Substitutions in an antibody Fv against ribosomal protein bL12

Target, large ribosomal subunit protein bL12 from Phytoplasma australiense: MAKLTKELFISALKEMSLLEIKELLDGLKEEFGIDPNALAVASAGPSNAPEAEEKTEFTVVMKNFGKNRLPVIKVIREITGLGLLDADKFIKVPDQKVKENVSKALAEDIKAKLEQAGAVIELQ

Starting Fv: VH: EVQLLESGGGLVQPGGSLRLSCAASGFTFSTYVMSWVRQAPGKGLEWVSAIDSSEGSTYYADSVKGRFTISRDNSKNTLYLQMNSLRDEDTAVYYCAKDGEGDNPFGFGDWGQGTLVTVSS VL: DIQMTQSPSSLSASVGDRVTITCQASQDIRDYLNWYQQRPGKAPKLLIFEASTLHTGVPSRFSGSGSGTDFTFTISSLQPEDIATYYCQQDLSPPWTFGQGTKLEIK

Modelled complex:
């Protein structure tokens, strides 16, 4: 698909109602993580109020390893480099912190791999 | 065929030292957890120590912590147990055990035939 | 430490009998329980892991059941070669403790 140019984008916005523009902005926020308060500030001019910081680091917590330990051990060994015995002990700790203070992208990847293996995962 | 052969047992006085060896063959030694399990004469089994796969952590029962040291030489397929400050209660047959078997790597699936350590005045 | 208590300490049975041994853990160990056979003068042999799964090559007359704190080991039809001491062992956390053993004899 061709790249959206500034001219086409502005032309489309001119034909949209305010409600349609808000729906587009909400969609952009969901897709790209854009803060609608930052867009509202840009529309209304500068503000002296500090903007809330978005969470940029996540901790992957394994609530439990689920039904079967072997698939989870394999994933944990890949992620942590632990030996077999250490990985077995690791997964038996409830609410185990698998990785701390990692990017959202890495946290989601680790979560997906562990959930595919049967573990119950929470991002904190 | 997995084979585990313990050696180095014998008679020793209290306070003495012994080093046990376990020669391993028939499996990829470096990828397995290895344990020592002991059995006093006429008594049950007691886990003593484990060492994780290559460069892995070591684990000890409280009864031997600080006195025994487990180690491995993956190039020689050999497990060791250095036993210092031996006591009468350390008298036992010492077994070398491989963690796991084809269906589940977390049981003691293969055992040696044991080596007797006798601690006696 | 997780304590493992076997019952009975010893028993005698006839060839063909159904034999049952129980094992109780001092805390919930889910299904992290193994059973071992030790014939006189021999090293232990793994029979059952994860409470109920037969280890490779183990005859089907052996079975295990249970979860949590209460576990049962069964020989459906006792054979002469089954003379041994049987041990349960928890595999949840170190130290990996064993039961005191059950000595099985043939009448």
């Amino acid at each position: 698909m061709a790249k959206l140019t500034k001219e086409l984008f502005i032309s489309a916005l001119k034909e949209m109602s305010l409600l349609e523009i808000k729906e587009l902005l909400d969609g952009l926020k969901e897709e790209f993580g854009i803060d609608p308060n930052a867009l509202a500030v840009a529309s209304a001019g500068p503000s002296n109020a500090p903007e809330a910081e978005e969470k940029t680091e996540f901790t992957v917590v394994m609530k439990n390893f689920g039904k079967n330990r072997l698939p989870v051990i394999k994933v944990i060994r890949e992620i942590t480099g632990l030996g077999l015995l250490d990985a077995d002990k690791f997964i038996k700790v409830p609410d185990q912190k698998v990785k701390e203070n990692v990017s959202k992208a890495l946290a989601e990847d680790i979560k997906a791999k562990l959930e595919q293996a049967g573990a119950v995962i929470e991002l904190q | 065929e997995v084979q585990l052969l313990e050696s180095g047992g014998g008679l020793v006085q209290p306070g003495g030292s012994l080093r046990l060896s376990c020669a391993a063959s028939g499996f990829t030694f470096s990828t397995y957890v290895m344990s020592w399990v002991r059995q006093a004469p006429g008594k049950g089994l007691e886990w003593v120590s484990a060492i994780d796969s290559s460069e892995g952590s070591t684990y000890y029962a409280d009864s031997v912590k600080g006195r025994f040291t487990i180690s491995r030489d993956n190039s020689k397929n050999t497990l060791y147990l250095q036993m210092n400050s031996l006591r009468d209660e350390d008298t036992a047959v010492y077994y070398c055990a491989k963690d796991g078997e084809g269906d589940n790597p977390f049981g003691f699936g293969d055992w040696g035939q044991g080596t007797l350590v006798t601690v006696s005045s | 430490d997780i304590q493992m208590t076997q019952s009975p300490s010893s028993l005698s049975a006839s060839v063909g009998d159904r034999v049952t041994i129980t094992c109780q853990a001092s805390q919930d160990i889910r299904d992290y329980l193994n059973w071992y056979q030790q014939r006189p003068g021999k090293a232990p042999k793994l029979l059952i892991f994860e409470a109920s799964t037969l280890h490779t090559g183990v005859p089907s007359r052996f079975s295990g059941s249970g979860s949590g704190t209460d576990f049962t080991f069964t020989i459906s039809s006792l054979q002469p070669e089954d003379i041994a001491t049987y041990y349960c062992q928890q595999d949840l956390s170190p130290p990996w403790t064993f039961g005191q053993g059950t000595k099985l004899e043939i009448k």

The site spans helices and loops, with target L70, L84 and L85 lying among charged residues such as R69, D86 and K92. Antibody residues are marked HC (heavy chain) or LC (light chain) and numbered sequentially along each chain. All structures and effects on binding here are computed, not measured. Each mutant is made from, and compared with, the baseline: the best design so far.

1. HC Y59 rests against target L85 and K89 and hydrogen-bonds to D86. Is the binder weaker or stronger with HC Y59F? Prediction: Weaker. No reliable pose emerges, but phenylalanine lacks only the hydroxyl, suggesting that a polar contact matters here.

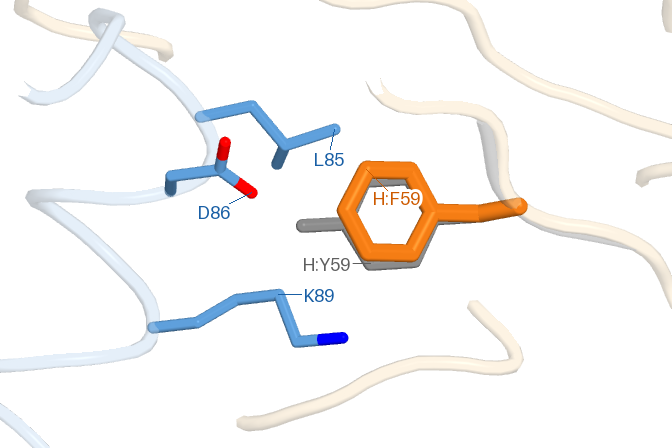
HC Y59F near target L85, D86 and K89, with the old side chain gray, the new one orange and target residues blue. In every panel, a dashed line is a polar contact in that particular model; the description keeps to bonds found in a majority of the models.

2. HC S57 hydrogen-bonds to target D86. LC D91 salt-bridges target R69, lies near D88 and makes a backbone hydrogen bond to K92. Does HC S57N + LC D91M make binding less effective? Prediction: Yes, less effective. The binder's placement is uncertain. Losing the charge opposite target R69 may hurt, though neither substitution is tested alone.

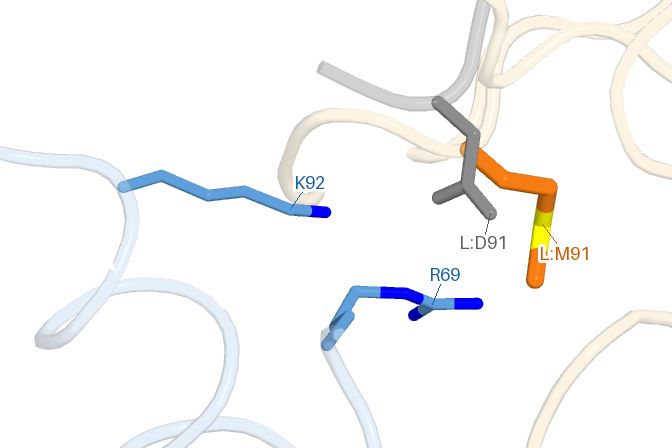
LC D91M beside target R69 and K92.

3. HC D52 touches target G83 and L85 and hydrogen-bonds to the backbone of L84, L85 and D86, close to D86's like charge. With HC D52N, does the binder hold on any differently? Prediction: Yes, it loses hold, with no dependable pose. Aspartate probably accepts those backbone hydrogen bonds well enough to outweigh the repulsion.

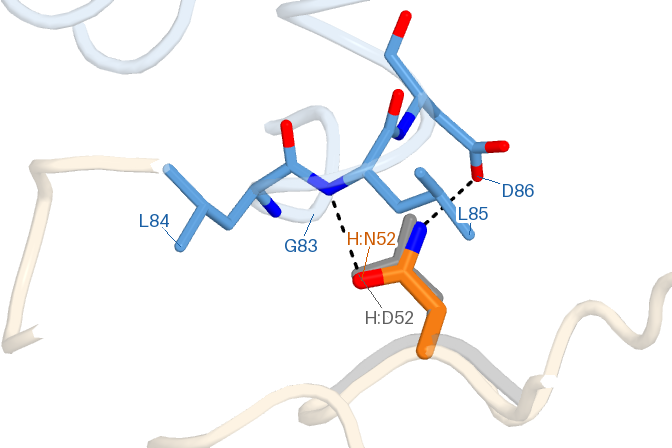
HC D52N with target G83, L84, L85 and D86.

4. HC P105 sits against target L70 and L84, and LC Y32 against target F65, R69 and K92. Would you keep HC P105N + LC Y32F or drop it? Prediction: Drop it; modelled binding suffers. The complex is too uncertain to apportion blame, although polar asparagine may suit the leucines poorly.

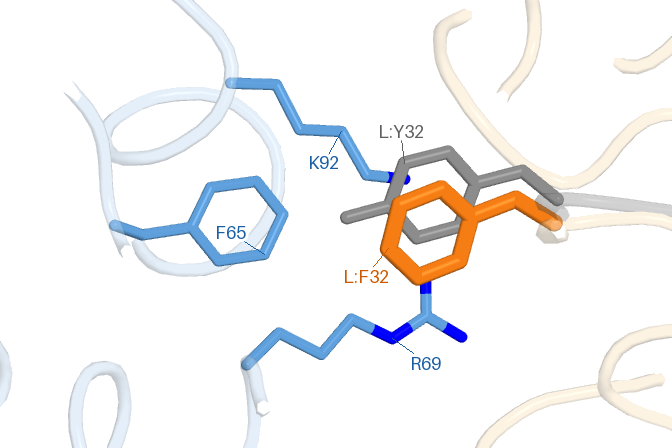
LC Y32F overlaid on the baseline pose, near target F65, R69 and K92.

5. HC D52 grips the target backbone from L84 to D86, while HC S53 grazes target R77, G83 and L84. Does HC D52N + HC S53T reduce affinity? Prediction: Yes, it does. No clear pose results. HC D52N is unfavorable alone, so it could account for the loss.

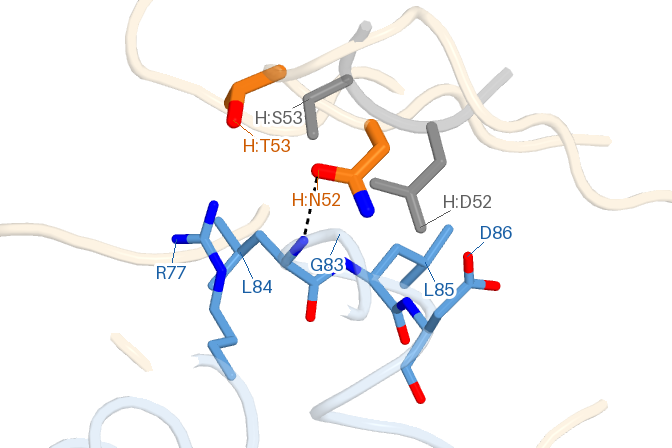
HC D52N + HC S53T with target R77 and G83 through D86.

6. HC Y59 contacts target L85, D86 and K89. Is HC Y59D likely to harm binding? Prediction: No, likely neutral, and tyrosine stays. Aspartate salt-bridges target K89, while HC P105 loses its packing against target L84. The bridge may offset the lost contacts, which phenylalanine could not do.

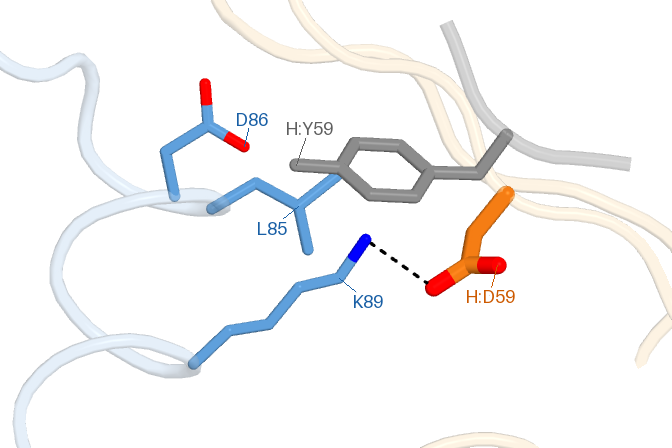
HC Y59D beside target L85, D86 and K89.

7. The ring of LC Y32 lies against target F65, R69 and K92. Weaker or stronger with LC Y32S? Prediction: Neither, so the baseline stands. Serine hydrogen-bonds to target R69, apparently compensating for the missing ring.

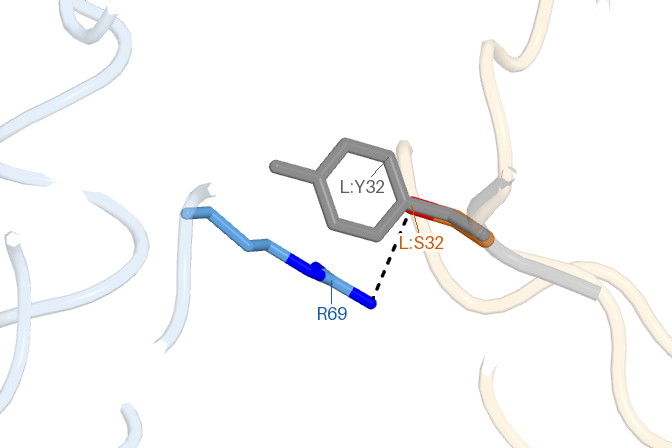
LC Y32S near target R69, with the baseline overlaid on the mutant's pose.

8. LC E50 forms a salt bridge with target R69. Does LC E50L render the binder less effective? Prediction: Yes, less effective. The mutant cannot be placed reliably. Leucine cannot pair with arginine's charge, a plausible cause.

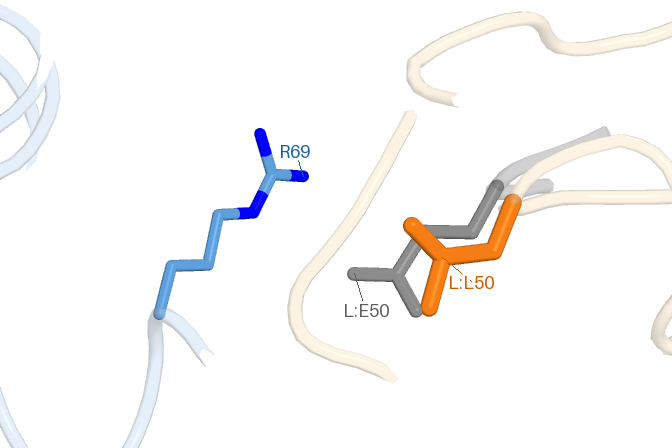
LC E50L overlaid on the baseline pose, beside target R69.

9. HC F106 leans on target R69. If we swap in HC F106E, does the hold change? Prediction: Yes, it loosens, and the pose is unresolved. Although glutamate could pair with arginine, this position seems to need nonpolar packing more than another acid.

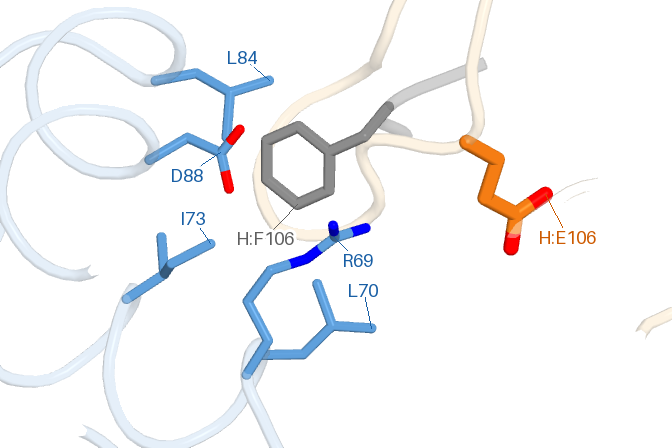
HC F106E among target R69, L70, I73, L84 and D88.

10. HC E55 has no lasting contact with the target. Is HC E55R one to keep or drop? Prediction: Keep it; computed binding improves, making this the baseline. Arginine has no lasting contact either, so the contacts do not explain the gain.

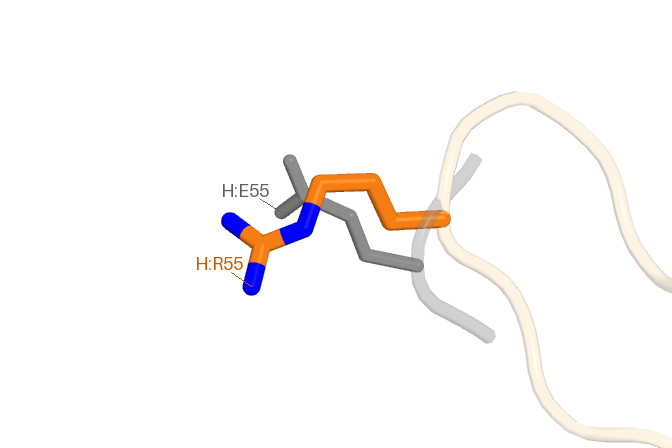
HC E55R, with no target residue near enough to draw.

11. HC P105 nestles against target L70 and L84. Does HC P105N alone reduce affinity? Prediction: Yes, it reduces it. Asparagine only brushes target L70, although HC F106 gains contact with target I73. Proline's rigid, nonpolar ring probably fits the leucines better.

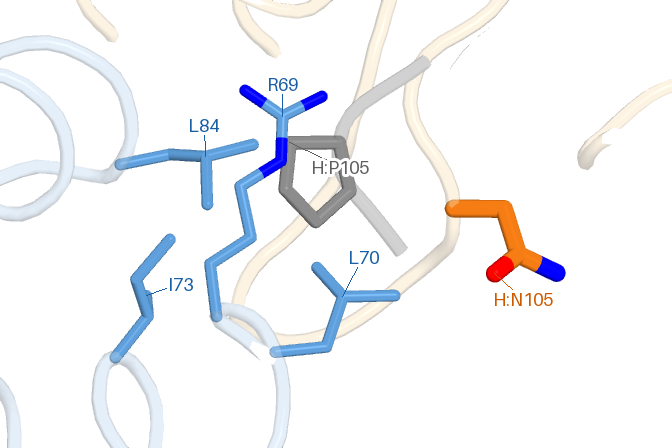
HC P105N near target R69, L70, I73 and L84.

12. HC S53 makes only glancing contact with target R77 and L84. Is HC S53D likely to be harmful? Prediction: No, likely beneficial, and it joins the baseline. Aspartate salt-bridges target R77 and hydrogen-bonds to the L84 backbone, while HC F106 gains packing against target I73. The new charge pair probably helps anchor the loop.

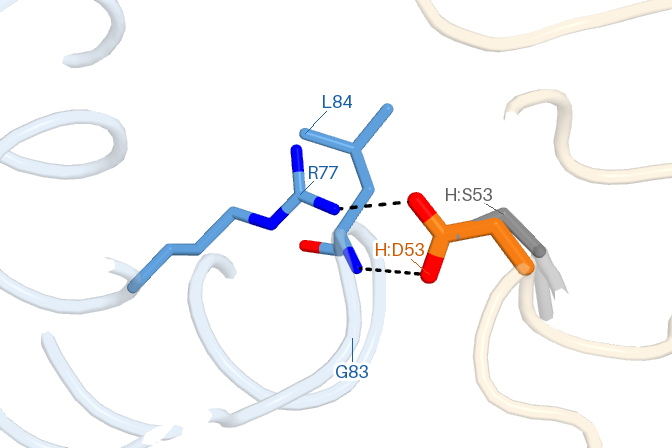
HC S53D with target R77, G83 and L84.

13. HC D53 now engages target R77 and L84. LC R30 rests on target F65 and hydrogen-bonds to the G66 backbone. Weaker or stronger with HC D53S + LC R30N? Prediction: Far weaker. Serine trades the salt bridge for a hydrogen bond to target R77, and asparagine merely skims target K67. Both losses may contribute.

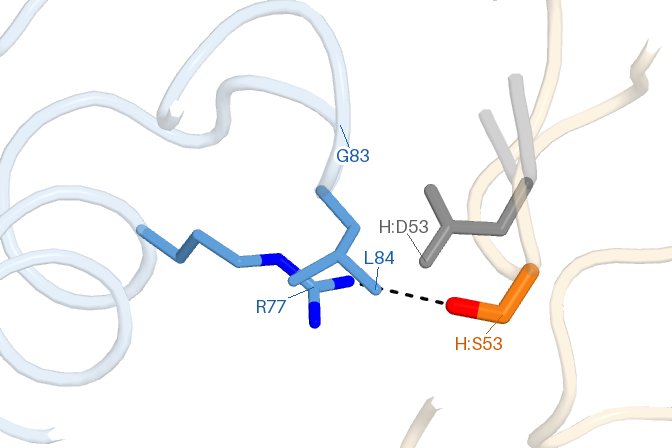
HC D53S with target R77, G83 and L84.

14. HC F106 now fits against target R69, I73 and D88. Does HC F106Y make binding less effective? Prediction: Yes, less effective. Tyrosine scarcely reaches target R69, although HC S54 gains a hydrogen bond to the target's G83 backbone. As with glutamate, added polarity seems unwelcome here.

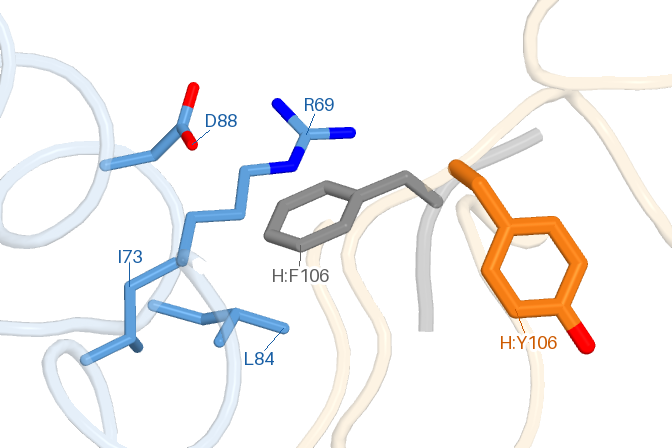
HC F106Y among target R69, I73, L84 and D88.

15. HC S54 grazes target G83. LC L92 lies against target K92 and makes a backbone hydrogen bond to it. With HC S54R + LC L92D, does the binder hold on differently? Prediction: Yes, far better, and both are kept. Arginine lies along target R77, L82 and G83, hydrogen-bonding to the R77 and L82 backbone despite R77's like charge. Aspartate keeps the bond to target K92 and adds a salt bridge. HC D53 now presses on target L84, and HC R55 bonds to the backbone of target T80 and G81. Either substitution, or both, could drive the gain.

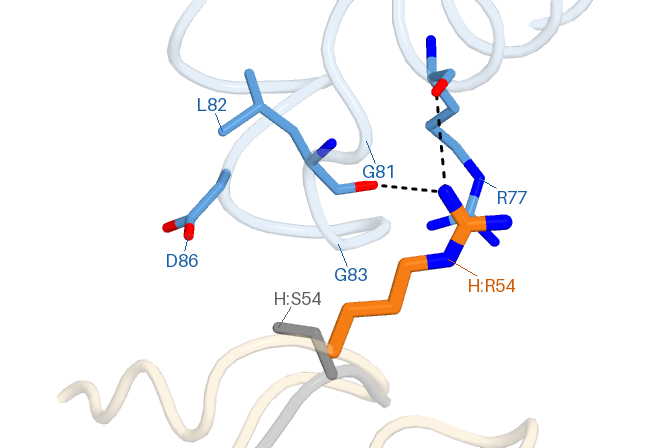
HC S54R beside target R77, G81, L82, G83 and D86.

The best design carries HC S53D + HC S54R + HC E55R + LC L92D and is predicted to bind far better than the start: VH: EVQLLESGGGLVQPGGSLRLSCAASGFTFSTYVMSWVRQAPGKGLEWVSAIDDRRGSTYYADSVKGRFTISRDNSKNTLYLQMNSLRDEDTAVYYCAKDGEGDNPFGFGDWGQGTLVTVSS VL: DIQMTQSPSSLSASVGDRVTITCQASQDIRDYLNWYQQRPGKAPKLLIFEASTLHTGVPSRFSGSGSGTDFTFTISSLQPEDIATYYCQQDDSPPWTFGQGTKLEIK

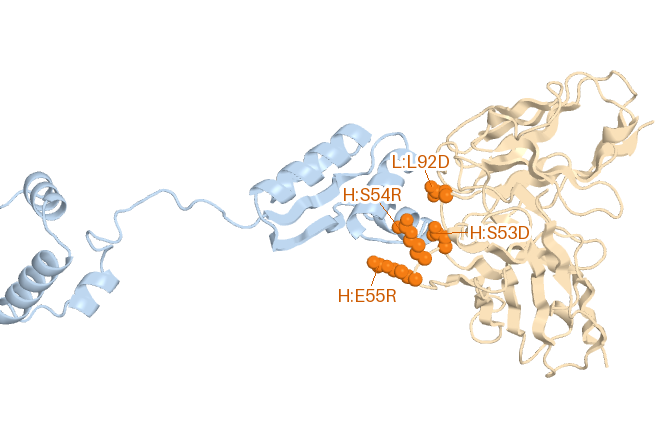
The final complex, with the target pale blue, the binder pale orange and substituted side chains as orange spheres.

What does this target want from a binder? The predictions favor an HC loop that grips the target backbone between R77 and D86, with aspartate at HC 52 and arginines at HC 54 and 55. They also favor acids facing basic residues: HC D53 for target R77, LC D91 for target R69 and LC D92 for target K92. The evidence for HC R54, LC D91 and LC D92 comes from paired substitutions. LC E50 is preferred to leucine, though its salt bridge is not among the final contacts.

Nonpolar HC P105 and F106 cover target L70, I73 and L84, while HC V33 and LC W96, both untested, meet target L85. HC 59 and LC 32 tolerate smaller side chains that make a polar contact. The predictions argue against neutralizing HC D52, removing the hydroxyl from HC Y59, or adding polarity at HC 105 or 106.